Minibinder design against a Paenibacillus DUF2185 domain-containing protein

Target, the DUF2185 domain-containing protein from Paenibacillus: MSKSWSFEDPENLAVFTTREILERVKPIKYVSHDEEDGAWQFHTGEHTKEEDARIITLEEATKIDPSIFELANLPLGWIAFRRDKTEEWTREKY

Starting binder: DEDEEESEDAFRIRSKNGTTLRVRIEDDEGGDQVYIRISFDPDEDADFEYMLVSKRTLRRILRWLGRVDPSLADTIEAVERALDQ

Every structure and binding outcome described here was predicted by computation, not measured.

Round 1. I13L/S15A/F40H made predicted affinity fall sharply against the starting design, which remained the reference. The binder's loop residue Phe40 had rested against target Arg54 and Ile55, while Ile13 and Ser15, in its first strand, had no lasting contacts. The variant could not be placed reliably on the target, and no single change could be blamed.

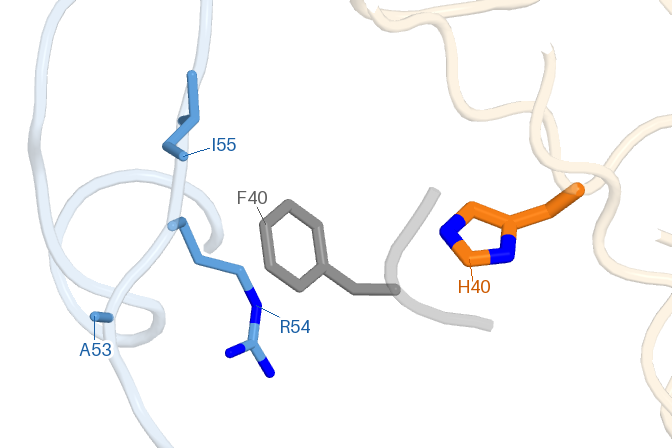
F40H overlaid on the earlier pose, with the old side chain in gray, the new one in orange, and target Ala53, Arg54 and Ile55 in blue. Dashes in these pictures mark polar contacts in a single prediction; the description keeps to bonds found in a majority of the models.

Round 2. With I13L/I38V/D47P, predicted affinity rose, and this variant became the reference. Shortening binder Ile38 to valine in the third strand removed its contact with target Ile55, and neither Leu13 nor the loop residue Pro47 engaged the target. The contacts did not explain the gain.

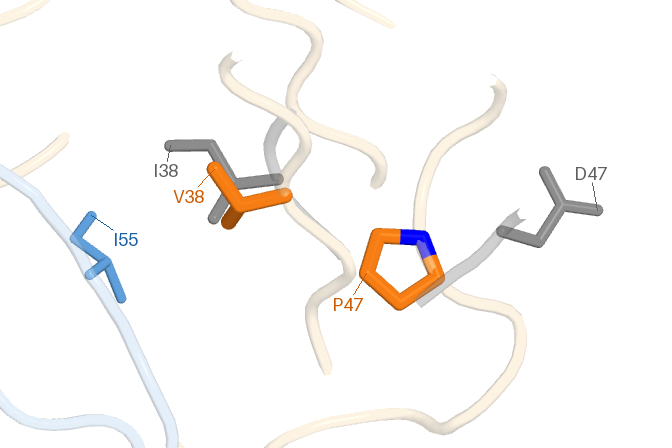
I38V and D47P, shown with target Ile55.

Round 3. E29A/F40N was expected to reduce affinity greatly. The binder's loop residue Glu29 had made no stable contact, whereas Phe40 had packed against target Arg54 and Ile55. No dependable binding arrangement emerged, perhaps because the short, polar asparagine could not replace the ring's packing.

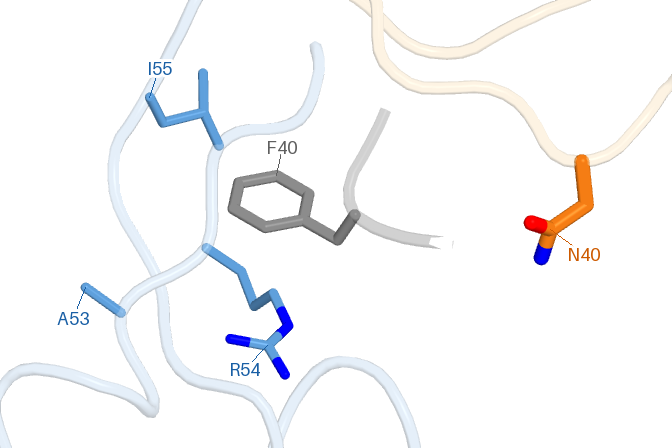
F40N overlaid on the earlier pose, beside target Ala53, Arg54 and Ile55.

Round 4. F40Q/E49T/S54R left predicted affinity about level, so the reference stayed. Binder Gln40 kept the packing on target Arg54 and traded that on Ile55 for a hydrogen bond to its backbone. In the fourth strand, Thr49 only grazed target Thr57, while binder Arg54 replaced serine's faint contact with a salt bridge to target Asp9 and a hydrogen bond to the Gly38 backbone. Binder Trp64 also reached Ile55, yet these additions brought no net benefit.

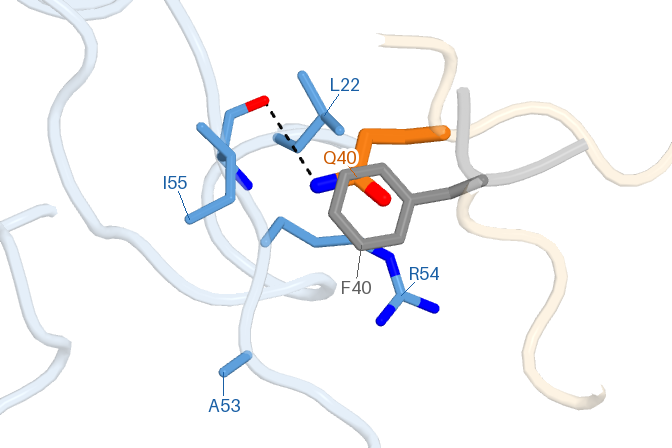
F40Q among target Leu22, Ala53, Arg54 and Ile55.

Round 5. Predicted affinity fell steeply with D1N/F40D. The binder's first residue was uninvolved before and after, but Asp40 lost the contacts phenylalanine had made with target Arg54 and Ile55. A short, charged side chain is costly to bury and probably suited this patch poorly, despite the nearby arginine.

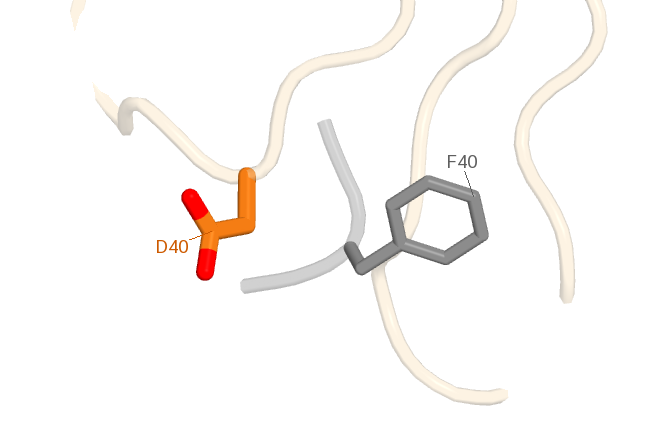
F40D with the old binder overlaid on the new pose and no target residue near enough to draw.

Round 6. V23I/F40D/T75D lowered predicted affinity by a wide margin. Binder positions 23, in the second strand, and 75, in the second helix, stayed out of the interface. Asp40 again failed to engage target Arg54 and Ile55, and binder Arg67 stopped packing against target Glu50.

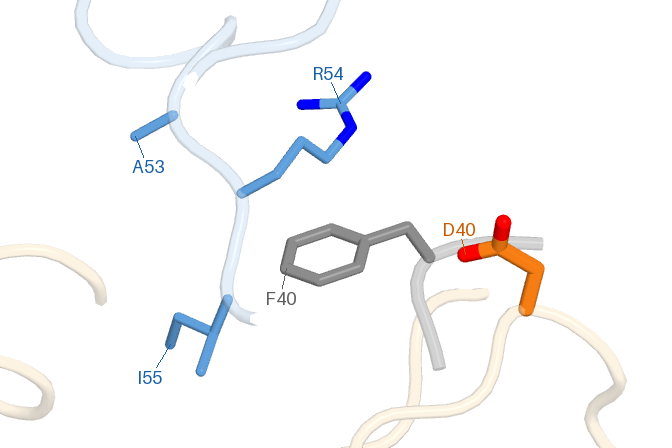
F40D beside target Ala53, Arg54 and Ile55.

Round 7. F40D/P47D was expected to reduce affinity severely. Of these two binder loop residues, only Phe40 had touched the target, and the variant found no trustworthy placement. Aspartate at position 40 had now accompanied large losses with three different sets of partners, making it the likely cause, though it was never tested alone.

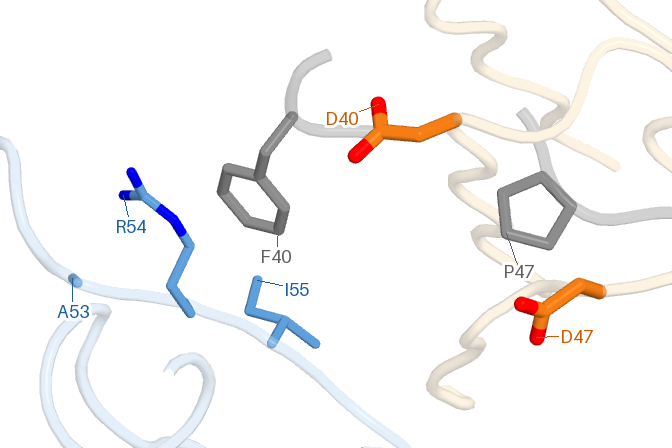
F40D and P47D overlaid on the earlier pose, with target Ala53, Arg54 and Ile55.

Round 8. After I36M/R60K/R67Q, predicted affinity fell far below the reference. In the binder's first helix, Lys60 preserved arginine's packing on target Phe16 and its salt bridges to Asp34 and Asp37. Gln67, however, lost the packing and salt bridge with target Glu50, and Met36 in the third strand lost a glancing contact with Ala14. The missing charge pair was a plausible, unisolated cause.

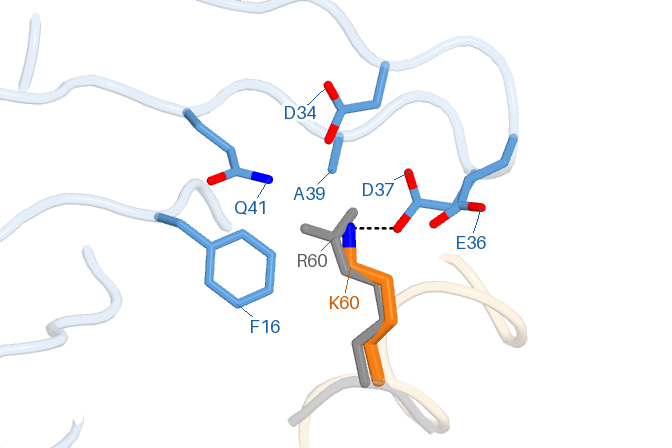
R60K with target Phe16, Asp34, Asp37 and their neighbours.

Round 9. S54N/T57K/W64K brought a large fall in predicted affinity. Binder Ser54 had only brushed target Asp37, but Thr57 had hydrogen-bonded to it and leaned on Phe16. Binder Trp64 had covered target Glu50 and Ala53 and bonded to the Glu50 backbone. The variant's placement was uncertain, possibly because flexible lysines could not reproduce these close helix contacts.

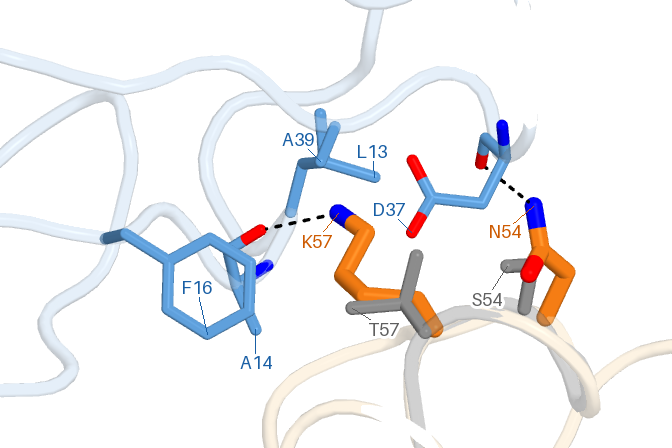
T57K and S54N near target Ala14, Phe16 and Asp37.

Round 10. V38I/P47D left predicted affinity essentially unchanged and was not kept. Binder Ile38 regained its contact with target Ile55, while position 47 still made none. This variant differed from the starting design only by I13L, which suggested that Leu13 lay behind the gain in round 2, perhaps through the binder's own packing.

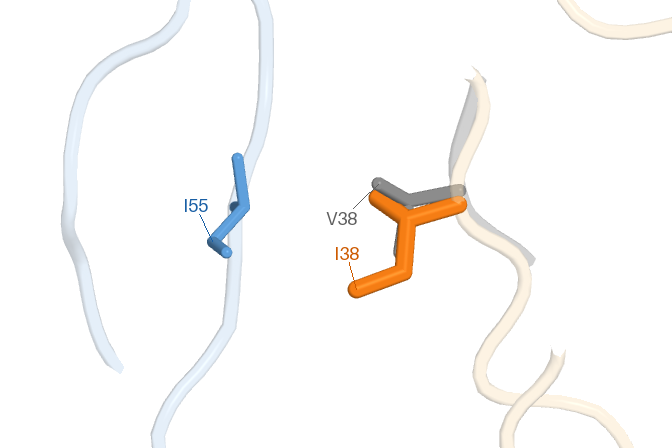
V38I next to target Ile55.

Round 11. Y35S/I36V/R60I was expected to reduce affinity substantially. The binder's third strand lost light contacts with target Asn12 and Ala14. Binder Ile60 lay against target Asp37 but gave up the salt bridges to Asp34 and Asp37 and the packing on Phe16. An uncharged, branched side chain seemed a poor match for this acidic patch.

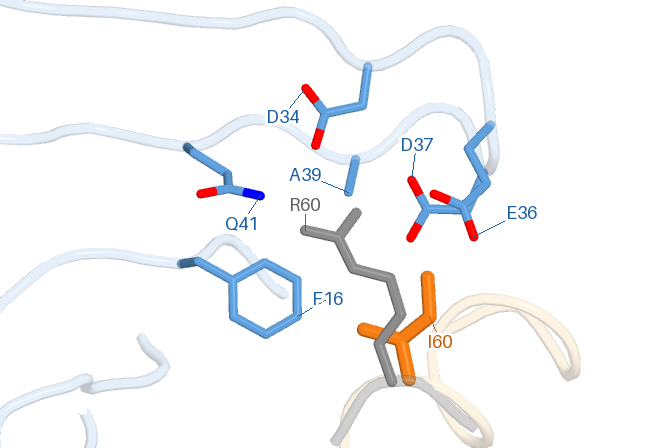
R60I with target Phe16, Asp34, Glu36 and Asp37.

Round 12. Predicted affinity fell heavily with L52A/R60L. Binder Ala52 retained the fourth strand's backbone hydrogen bonds to target Asn12 and Ala14 but lost leucine's packing on Asn12. Binder Leu60 merely skimmed Asp37, without the salt bridges or Phe16 contact, and new packing of binder Val68 on target Glu51 did not compensate. This again pointed to a need for positive charge at position 60, although L52A may have contributed.

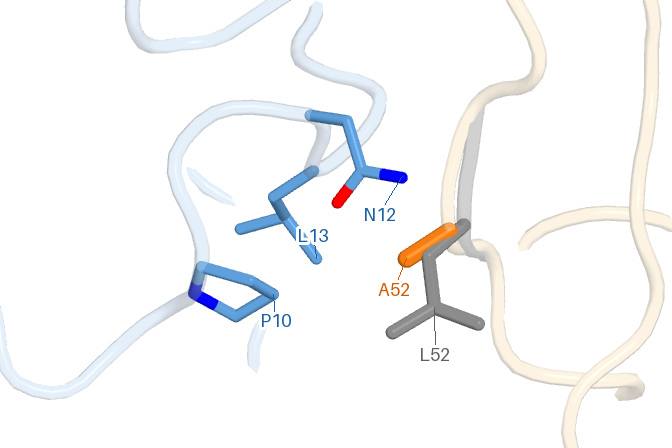
L52A beside target Pro10, Asn12 and Leu13.

Round 13. V53I/R56K cut predicted affinity sharply. Binder Ile53 sat against target Ala14 as valine had. In the first helix, Lys56 still lay against target Asp37 but lacked arginine's hydrogen bond to the Glu36 backbone. Either that loss or the extra bulk at position 53 might explain why such conservative changes cost so much.

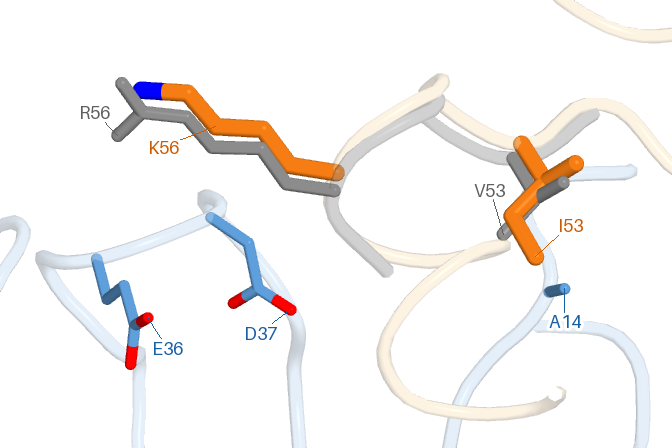
R56K and V53I with target Ala14, Glu36 and Asp37.

Round 14. F40H/Y50T was expected to enhance affinity, and the variant became the reference. Binder His40 kept the packing on target Arg54 and Ile55 and added a hydrogen bond to the Ile55 backbone, as a ring bearing polar nitrogens can. Binder Thr50 grazed target Asn12, as tyrosine had, and now target Thr57 too. Elsewhere, binder Asn17 bonded to the target Glu51 backbone, Glu49 packed on target Thr57, and Trp64 reached Ile55. Neither change could be credited alone, but histidine's fit here cast suspicion on S15A in round 1, albeit in a different background.

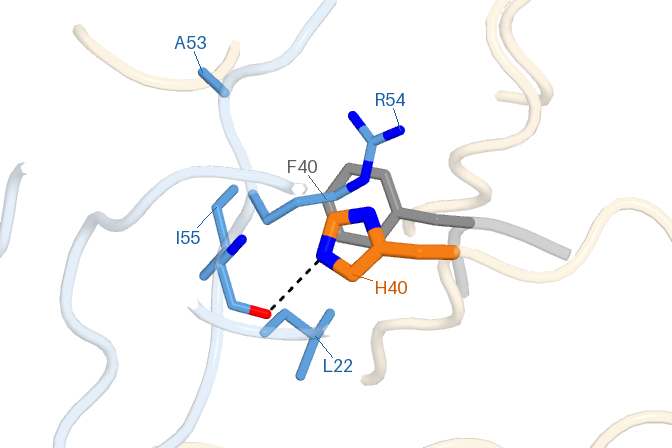
F40H among target Leu22, Ala53, Arg54 and Ile55.

Round 15. With M51S/T57N/V68Y, predicted affinity fell drastically. Binder Met51 had reached from the fourth strand across target Ala14, Ile55, Ile56 and Thr57. In the binder's first helix, Thr57 had contacted target Phe16 and Asp37, and Val68 had met Glu50 and Glu51. No reliable complex was obtained. Serine was probably too small and polar to replace methionine, though the helix changes may also have mattered.

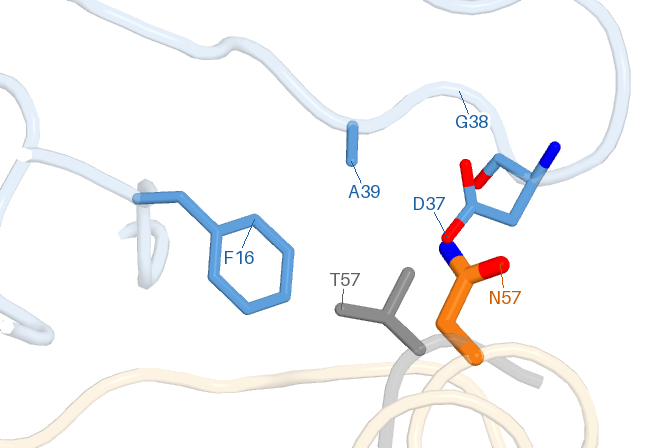
T57N overlaid on the earlier pose, near target Phe16, Asp37, Gly38 and Ala39.

Round 16. N17H/E49L/M51Y was expected to reduce affinity greatly. Binder Tyr51 kept methionine's packing partners and added a hydrogen bond to the target Ile55 backbone, but binder Trp64 lost touch with Ile55. Binder His17 lay against target Glu51 without asparagine's backbone bond, and Leu49 exchanged packing on target Thr57 for a faint contact with Glu60. Crowding by tyrosine was one possible explanation.

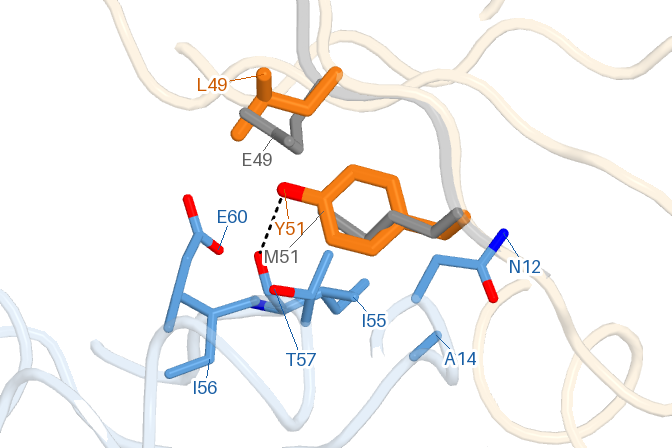
M51Y and E49L with target Ala14, Ile55, Ile56, Thr57 and Glu60.

Round 17. P42A/V68I/A78E made little difference to predicted affinity, and the reference stood. Binder Ile68 rested on target Glu50 and Glu51 just as valine had, and Trp64 regained packing on Glu50. Binder positions 42, in a loop, and 78, in the second helix, made no persistent contact in either design.

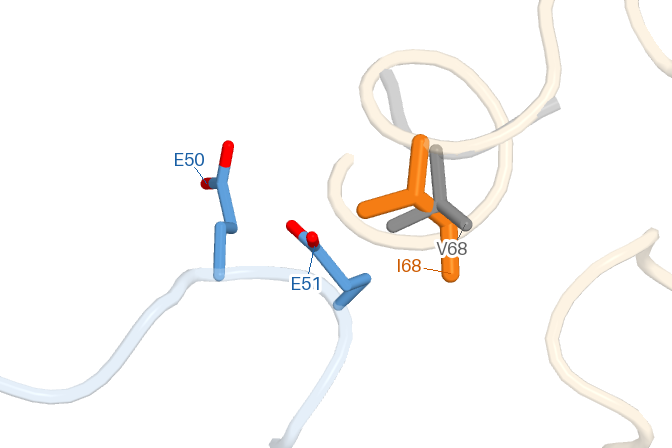
V68I beside target Glu50 and Glu51.

The best design came from round 14 and carried I13L/I38V/F40H/D47P/Y50T. Its predicted affinity was far above that of the starting binder, and its interface was modelled with confidence.

Final binder: DEDEEESEDAFRLRSKNGTTLRVRIEDDEGGDQVYIRVSHDPDEDAPFETMLVSKRTLRRILRWLGRVDPSLADTIEAVERALDQ

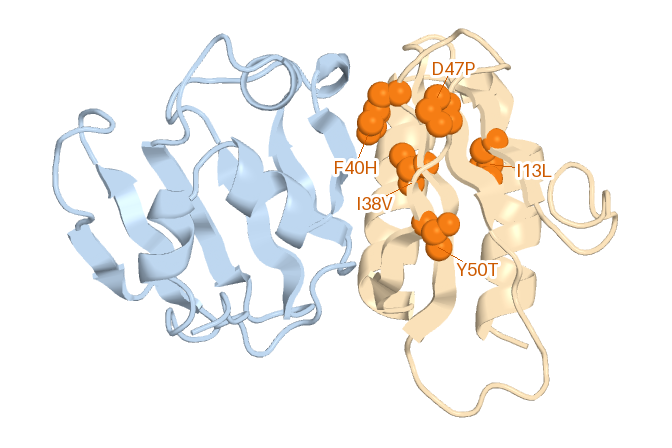
The whole final complex, with the target in pale blue, the binder in pale orange, and side chains that differ from the start as orange spheres.

The predictions favored a binder that paired a strand with the target and laid a helix alongside it. In the strand, Leu52 supplied backbone hydrogen bonds to target Asn12 and Ala14, the compact Val53 covered Ala14, and the flexible, nonpolar Met51 spanned target Ala14 and Ile55 through Thr57. At binder position 40, they favored a ring against target Arg54 and Ile55, with the best result from a hydrogen-bonding histidine accompanied by Thr50. Away from the interface, Leu13 appeared helpful.

In the helix, the favored pattern was arginine facing the target's acidic residues: Arg56 at the Glu36 backbone, Arg60 at Asp34 and Asp37, and Arg67 at Glu50. Between them, binder Thr57 and Ile61 covered target Phe16, the large Trp64 ring lay on Ala53 and Ile55, and valine or isoleucine served at position 68.

The predictions disfavored variants with aspartate or asparagine at binder position 40, serine or tyrosine at 51, aliphatic residues at 60, or replacements of Arg56, Thr57, Trp64 or Arg67. All of these were tested alongside other changes, so their individual costs remained inferences.